Antibody mutations at the surface of a Roadblock/LAMTOR2 protein

The surface covered by this antibody Fv consisted largely of loops, flanked by helices and bearing both charged and hydrophobic side chains. It belonged to a Roadblock/LAMTOR2 domain-containing protein from Nitrososphaerota incertae sedis. All structures and binding outcomes here were predicted by computer rather than measured.

The target sequence: MESEKYHKIYETIQNIDSKIRFITIIDYEGRLLFGGQKEGVSNYLKPDHQKESLRHAMDAWKLRDKFSNYIGKGKYAVVEYEKIKRISIPFEENKMIYLTTEVDADHQSIVNSILKLVE

The starting antibody: VH: QITLKESGPTLVKPTQTLTLTCTFSGFSLLKFNYKISWIRQPPGKALEWLASITYFNKSTNNPSLKSRLTVTKDTSKNQVVLTMTNMDPVDTATYYCARTENFEFDFTGMDVWGQGTLVTVSS VL: DIQMTQSPSSLSTSVGDRVTITCRASQGAEYYLAWYQQKPGKAPKLLIYALDDLLSGVASRFSGSGSGTDFTFTISSLQPEDVATYFCQQKYGSLWTFGQGTKLEIK

Modelled complex:
């Protein structure tokens, strides 16, 4: 039941744009709830580095959330690297949708579609 | 304890269809964290990957055998089923099912294997 | 067609020796490279995944390395229980391909 909900969300996100490389739903403790590397697309980060990268994304989000009482809740973060974009979107009270895209992806269109899906 | 076990016929006649079932315990495909693969090994020869399947996708099949292979799943029974059509004596092999965990967010190796089942194809 | 070529096809050496097995891929593997041990009549056992990561419970004398198309499996000090056939394996896209194996024996 929980897995079916996450599966539908994952499948919907995957179909937003062919330039998405990696999609996960994780809890704020860094545990994988659903998803991972897109089948057929190589990950630049080995699994242990990917796990560390997700902890970094969660820690950075928690630090930014400090200001929510003043400027409102954070909606998303996009960090662009030379090879990929990393996108973090809060999901439910204690989860994060995290994805990566090709650097030439239209990240704003992707983000807008995901925000509409999880509202 | 994680286990996988292959079951099905050990003798098949040429042109018949082989059906093998992989029954597993200690984990569930319902959690999407796992990939189940079918691999075969002819006597004294190399391993050959046949197909893989996950919770949310149809199977990915070896292109050299694509039209002969169908893999289905029954997540409520913890079973994955391989169907291979038009069997020939060259298909004689030990057939394995194996699991790949994506615990580290990627599928990079087959960490648990069944004991295998020898399928002989002869008249 | 993706192919994995192992060298040597067989190897005989002494307990305590360093063992090196190589695997060449027709397509670059990045870190999608694994090594398996198979004893006669048994299923393969995963030793190393993601190029160089040891599976939990695997002895530290086993290691993997390499890049591009050339990969190396090493046993730092051969033990009697290491007699087996060793296979490399690549994942490229959605395809899984195994090497032909290297039979390891003790003199």
């Amino acid at each position: 039941m929980e897995s079916e909900k996450y599966h539908k969300i994952y499948e919907t996100i995957q179909n937003i744009d062919s330039k998405i490389r990696f999609i996960t739903i994780i809890d704020y403790e860094g545990r994988l709830l659903f998803g991972g590397q897109k089948e057929g697309v190589s990950n630049y980060l080995k699994p242990d580095h990917q796990k560390e990268s997700l902890r970094h994304a969660m820690d950075a989000w928690k630090l930014r959330d400090k200001f929510s009482n003043y400027i409102g809740k954070g909606k998303y973060a996009v960090v662009e690297y030379e090879k990929i974009k990393r996108i973090s979107i809060p999901f439910e009270e204690n989860k994060m949708i995290y994805l990566t895209t090709e650097v030439d992806a239209d990240h704003q269109s992707i983000v807008n579609s995901i925000l509409k899906l999880v509202e | 304890q994680i286990t996988l076990k292959e079951s099905g016929p050990t003798l098949v006649k040429p042109t018949q269809t082989l059906t093998l079932t992989c029954t597993f315990s200690g984990f569930s495909l319902l959690k999407f964290n796992y990939k189940i693969s079918w691999i075969r090994q002819p006597p004294g020869k190399a391993l050959e990957w046949l197909a893989s399947i996950t919770y949310f996708n149809k199977s990915t099949n070896n292109p050299s055998l694509k039209s002969r292979l169908t893999v289905t799943k029954d997540t409520s029974k913890n079973q994955v089923v391989l169907t291979m059509t038009n069997m020939d004596p060259v298909d004689t092999a030990t057939y394995y099912c194996a699991r790949t965990e994506n615990f580290e967010f990627d599928f990079t190796g087959m960490d648990v294997w069944g004991q295998g089942t020898l399928v002989t194809v002869s008249s | 067609d993706i192919q994995m070529t192992q060298s040597p096809s067989s190897l005989s050496t002494s307990v305590g020796d360093r063992v090196t097995i190589t695997c060449r891929a027709s397509q670059g593997a990045e870190y999608y490279l694994a090594w398996y041990q198979q004893k006669p009549g048994k299923a393969p056992k995963l030793l190393i995944y993601a190029l160089d990561d040891l599976l939990s419970g695997v002895a530290s004398r086993f290691s993997g390395s390499g890049s591009g198309t050339d990969f190396t499996f090493t046993i730092s000090s051969l033990q009697p229980e290491d007699v087996a056939t060793y296979f490399c394996q690549q994942k490229y896209g959605s395809l899984w391909t195994f090497g032909q194996g290297t039979k390891l024996e003790i003199k």

Residues were numbered sequentially along each chain, without an antibody numbering scheme. Each step was compared with the parent sequence, the best design up to that point.

The first step was heavy-chain Asp106→Thr, in CDR-H3, where the aspartate rested against target Gln37. The variant was predicted to bind far worse. It could not be placed reliably on the target; branching beside the backbone may have disturbed the loop.

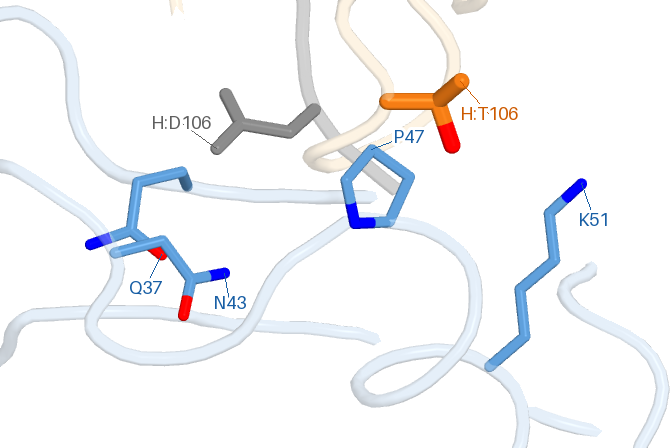
Heavy-chain Asp106→Thr near target Gln37 and Asn43, with the old side chain gray, the new one orange and target residues blue. The close-ups each come from a single predicted structure, whose polar contacts are dashed; the description keeps to bonds found in a majority of the models.

Light-chain Asp53→Trp replaced a CDR-L2 residue that formed a salt bridge with target Lys46 but lay near the like-charged Asp48. This ranked far worse. No dependable pose emerged, though tryptophan was plausibly too bulky for this polar spot.

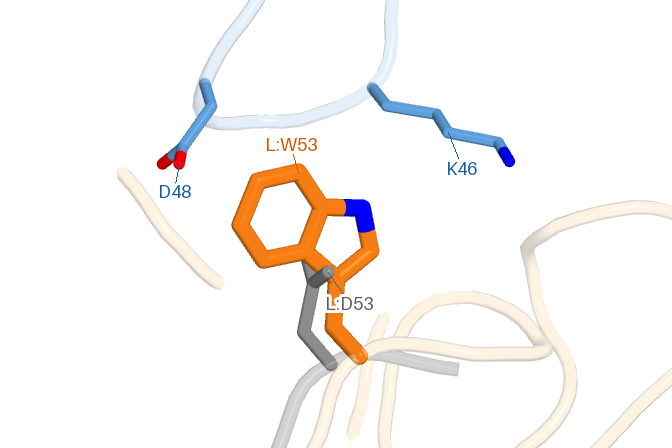
Light-chain Asp53→Trp beside target Lys46 and Asp48.

Heavy-chain Phe56→Tyr came with light-chain Tyr31→His. The phenylalanine lay against target His7 and Phe34, while Tyr31 covered target Asn43, Leu45, Lys46 and Pro47, hydrogen-bonding to the backbone of the first two. Predicted binding was about the same, and the parent sequence stayed. Tyr56 kept both partners, and His31 retained the Leu45 bond and Lys46 packing, which apparently sufficed.

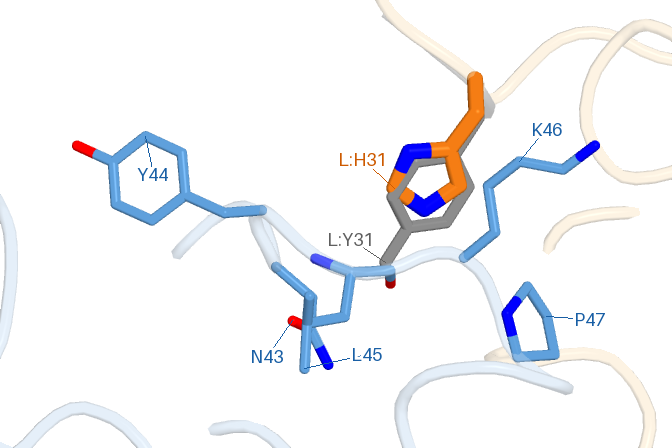
Light-chain Tyr31→His along target Asn43 to Pro47.

Light-chain Tyr31→His was then paired with heavy-chain Phe105→Gly. This phenylalanine sat among target Phe22, Thr24, Leu32, Gln50, Lys51 and Leu54, with a backbone-to-backbone hydrogen bond to Gln37. The pair ranked better and became the parent sequence. Gly105 kept only the backbone bond, and His31 only its packing against target Lys46. Those losses did not explain the gain. Glycine may have relaxed CDR-H3, since His31 had brought no evident benefit earlier, but it was never tested alone.

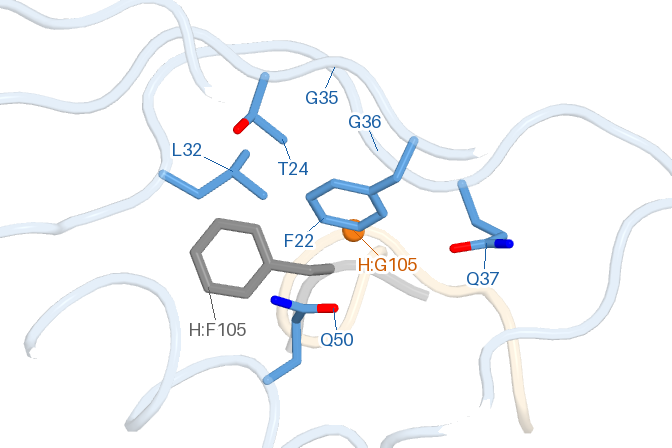
Heavy-chain Phe105→Gly among target Phe22, Leu32, Gln37 and Gln50.

The next step combined heavy-chain Leu30→Asp and Phe56→Tyr. The leucine only grazed target Ser3, and the phenylalanine still met His7 and Phe34. The combination was computed to be strongly unfavorable, and its binding geometry was uncertain. Because Tyr56 had been tolerated before, the new charge in CDR-H1 seemed the likelier cause.

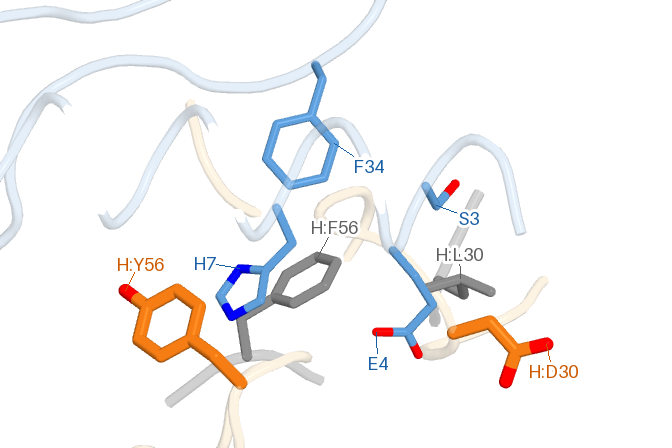
Heavy-chain Leu30→Asp and Phe56→Tyr, laid onto the earlier pose, near target Ser3, Glu4, His7 and Phe34.

Heavy-chain Asp106→Leu changed a residue now in only faint contact with target Gln37 and Asn43. It ranked far worse, with no trustworthy pose to inspect. A branched, nonpolar side chain was probably ill suited to these polar neighbors.

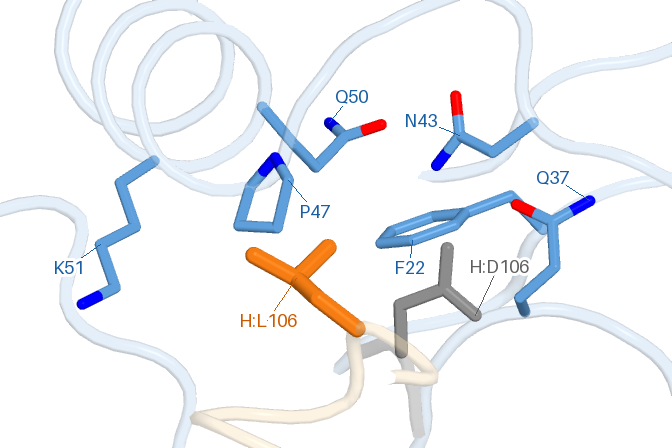
Heavy-chain Asp106→Leu near target Gln37, Asn43 and Pro47.

Heavy-chain Leu30→Pro and light-chain Asp53→Ile revisited the glancing contact with target Ser3 and the salt bridge to Lys46, respectively. The ranking hardly moved, and neither was kept. Proline remained peripheral, isoleucine packed against target Pro47 and Asp48, and light-chain Tyr49 also reached Pro47. New packing and less charge repulsion may have offset the lost bridge.

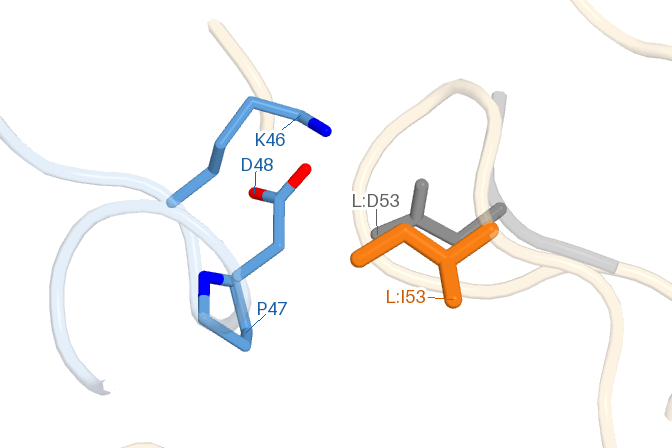
Light-chain Asp53→Ile beside target Lys46, Pro47 and Asp48.

Light-chain Asp53→Asn altered the same salt bridge, together with light-chain Gly93→Ala, where glycine skimmed target Glu39 and Gly40. These mutations were predicted to destabilize the complex greatly. Asn53 hydrogen-bonded to target Asp48 and light-chain Ser94 to the Gly40 backbone, but heavy-chain Asn102 lost its bond to target Gly35. Giving up the bridge without compensating packing may have been costly, although neither mutation was isolated.

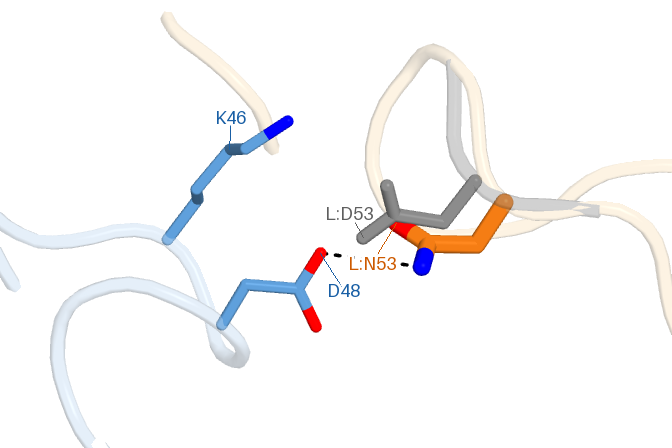
Light-chain Asp53→Asn with target Lys46 and Asp48.

Light-chain Gly93→Ser changed that lightly engaged CDR-L3 glycine alone. It was computed to be roughly neutral and was not retained. Serine hardly reached target Gly40. Light-chain Ser94 again bonded to that residue's backbone and heavy-chain Phe56 met target Ser3, evidently to little effect.

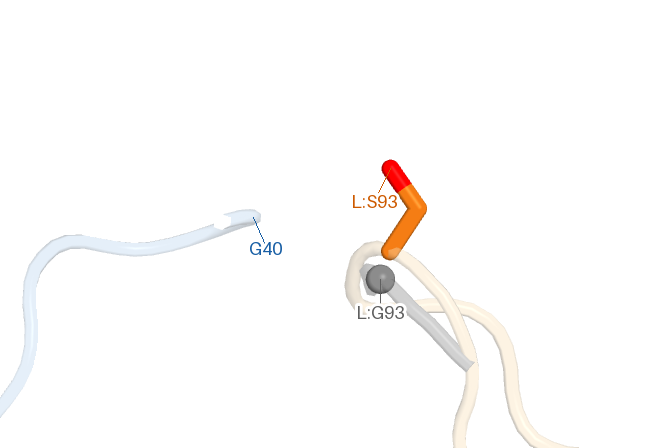
Light-chain Gly93→Ser next to target Gly40.

Heavy-chain Asp106→Gln returned to the aspartate lying loosely by target Gln37 and Asn43. This variant was predicted to bind better and became the parent sequence. Glutamine settled against target Asn43 and Pro47 and hydrogen-bonded to the Leu45 backbone. Its flexible stem and amide tip probably offered a combination of reach and hydrogen bonding that aspartate, threonine and leucine lacked.

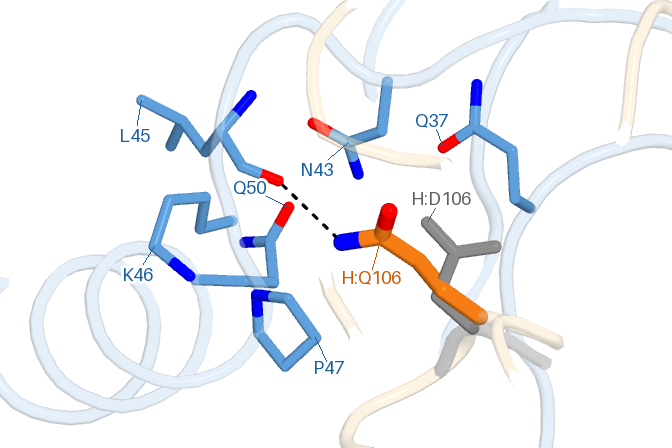
Heavy-chain Asp106→Gln near target Asn43, Leu45 and Pro47.

Heavy-chain Gly105→Met was tried with light-chain Tyr32→Leu. The glycine held the backbone bond to target Gln37; the tyrosine leaned on Ser42 and bonded to the Asn43 backbone. The result ranked far worse. Methionine reached target Phe22, Leu32, Gly36 and Gln50, but the Gln37 bond vanished and the new leucine found no stable partner. The antibody shifted, and heavy-chain Glu104 and Gln106 lost some packing. Filling the hydrophobic patch apparently could not repay these losses, and either mutation could have been responsible.

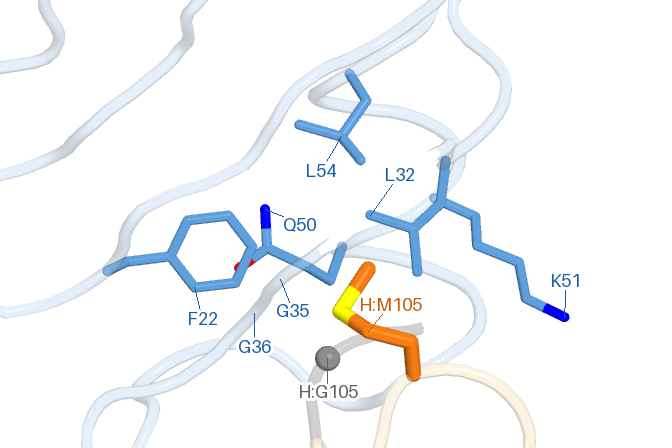
Heavy-chain Gly105→Met among target Phe22, Leu32, Gly36 and Gln50.

Heavy-chain Phe103→Leu and light-chain Glu30→Leu replaced a ring resting on target Pro47 and an acid hydrogen-bonded to Ser42. Together they were computed to be favorable, and both were carried forward. Leu103 still met Pro47, while Leu30 only brushed Ser42 and Asn43. Heavy-chain Glu104 gained packing against target Gln50, and light-chain His31 against Leu45. The loops may have seated more closely, though the credit could not be divided.

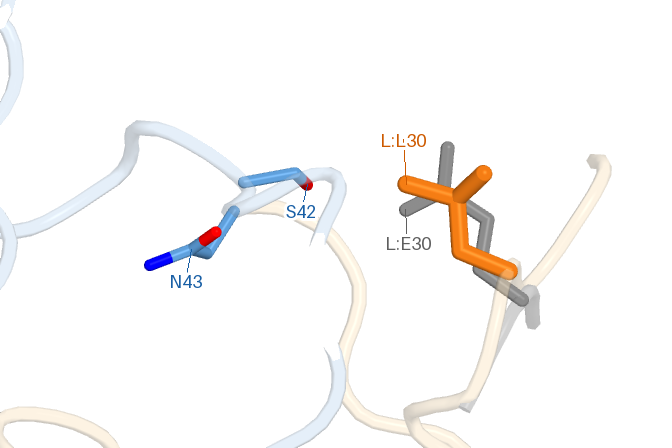
Light-chain Glu30→Leu beside target Ser42 and Asn43.

Heavy-chain Glu104→Trp replaced the side chain lying along target Pro47, Gln50 and Lys51. Much worse binding was predicted. Tryptophan contacted target Leu32, Gln50, Lys51 and Leu54 and took over the Gln37 backbone bond from heavy-chain Gly105, while heavy-chain Leu103 left Pro47. The large ring seemingly pulled CDR-H3 out of register.

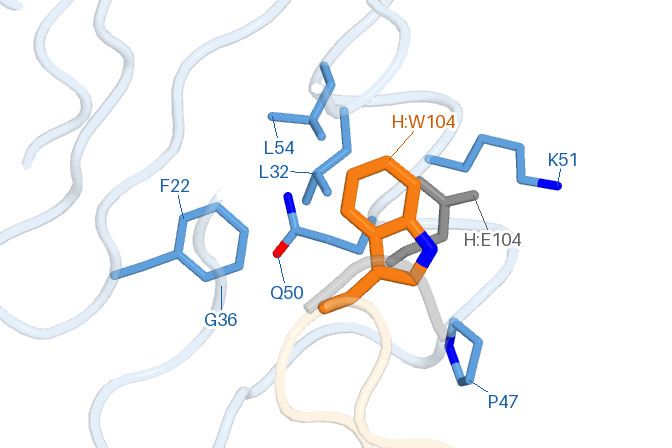
Heavy-chain Glu104→Trp among target Leu32, Gln50, Lys51 and Leu54.

Light-chain Leu30→His and Lys91→Arg changed a marginal neighbor of target Ser42 and Asn43 and a salt-bridge partner of Glu39. This step ranked worse. Histidine packed against Ser42, but arginine made no lasting contact, and light-chain Ser94 lost its hydrogen bond to Glu39. Disruption around that target glutamate was the likely cost.

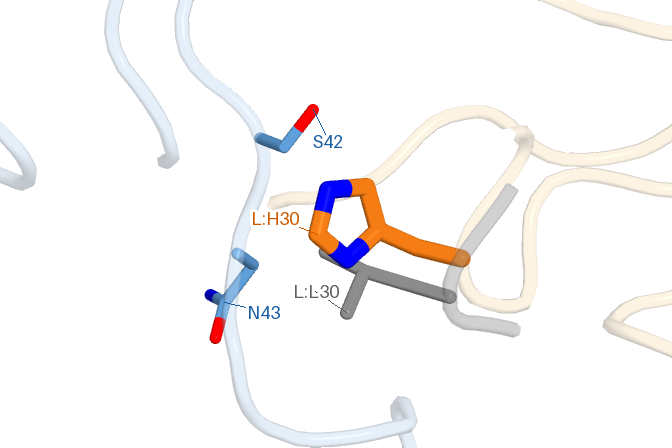
Light-chain Leu30→His beside target Ser42 and Asn43.

The best design therefore carried heavy-chain Phe103→Leu, Phe105→Gly and Asp106→Gln, with light-chain Glu30→Leu and Tyr31→His. It ranked far better than the start, and its interface was predicted with confidence.

Its sequence: VH: QITLKESGPTLVKPTQTLTLTCTFSGFSLLKFNYKISWIRQPPGKALEWLASITYFNKSTNNPSLKSRLTVTKDTSKNQVVLTMTNMDPVDTATYYCARTENLEGQFTGMDVWGQGTLVTVSS VL: DIQMTQSPSSLSTSVGDRVTITCRASQGALHYLAWYQQKPGKAPKLLIYALDDLLSGVASRFSGSGSGTDFTFTISSLQPEDVATYFCQQKYGSLWTFGQGTKLEIK

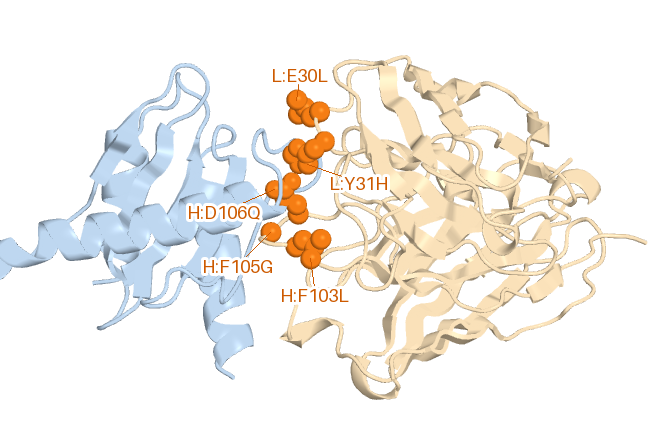
The final complex, with the target pale blue, the antibody pale orange and side chains differing from the start as orange spheres.

For this target, the predictions favored a CDR-H3 that engaged exposed backbone: heavy-chain Gly105 bonding to Gln37 and a long, polar Gln106 reaching Leu45, with Leu103 and Glu104 against target Pro47. Light-chain His31 and Tyr32 added polar rings that bonded to the same target loop, and heavy-chain position 56 supplied an aromatic ring for target His7 and Phe34.

They also favored complementary charges, with heavy-chain Lys35 and light-chain Lys91 at target Glu39, and light-chain Asp52 and Asp53 at target Lys46. They argued against threonine or leucine at heavy-chain 106 and tryptophan at heavy-chain 104 or light-chain 53. From paired mutations, and so less firmly, they discouraged an acid at heavy-chain 30, bulk at heavy-chain 105, and replacing light-chain Tyr32 or Lys91.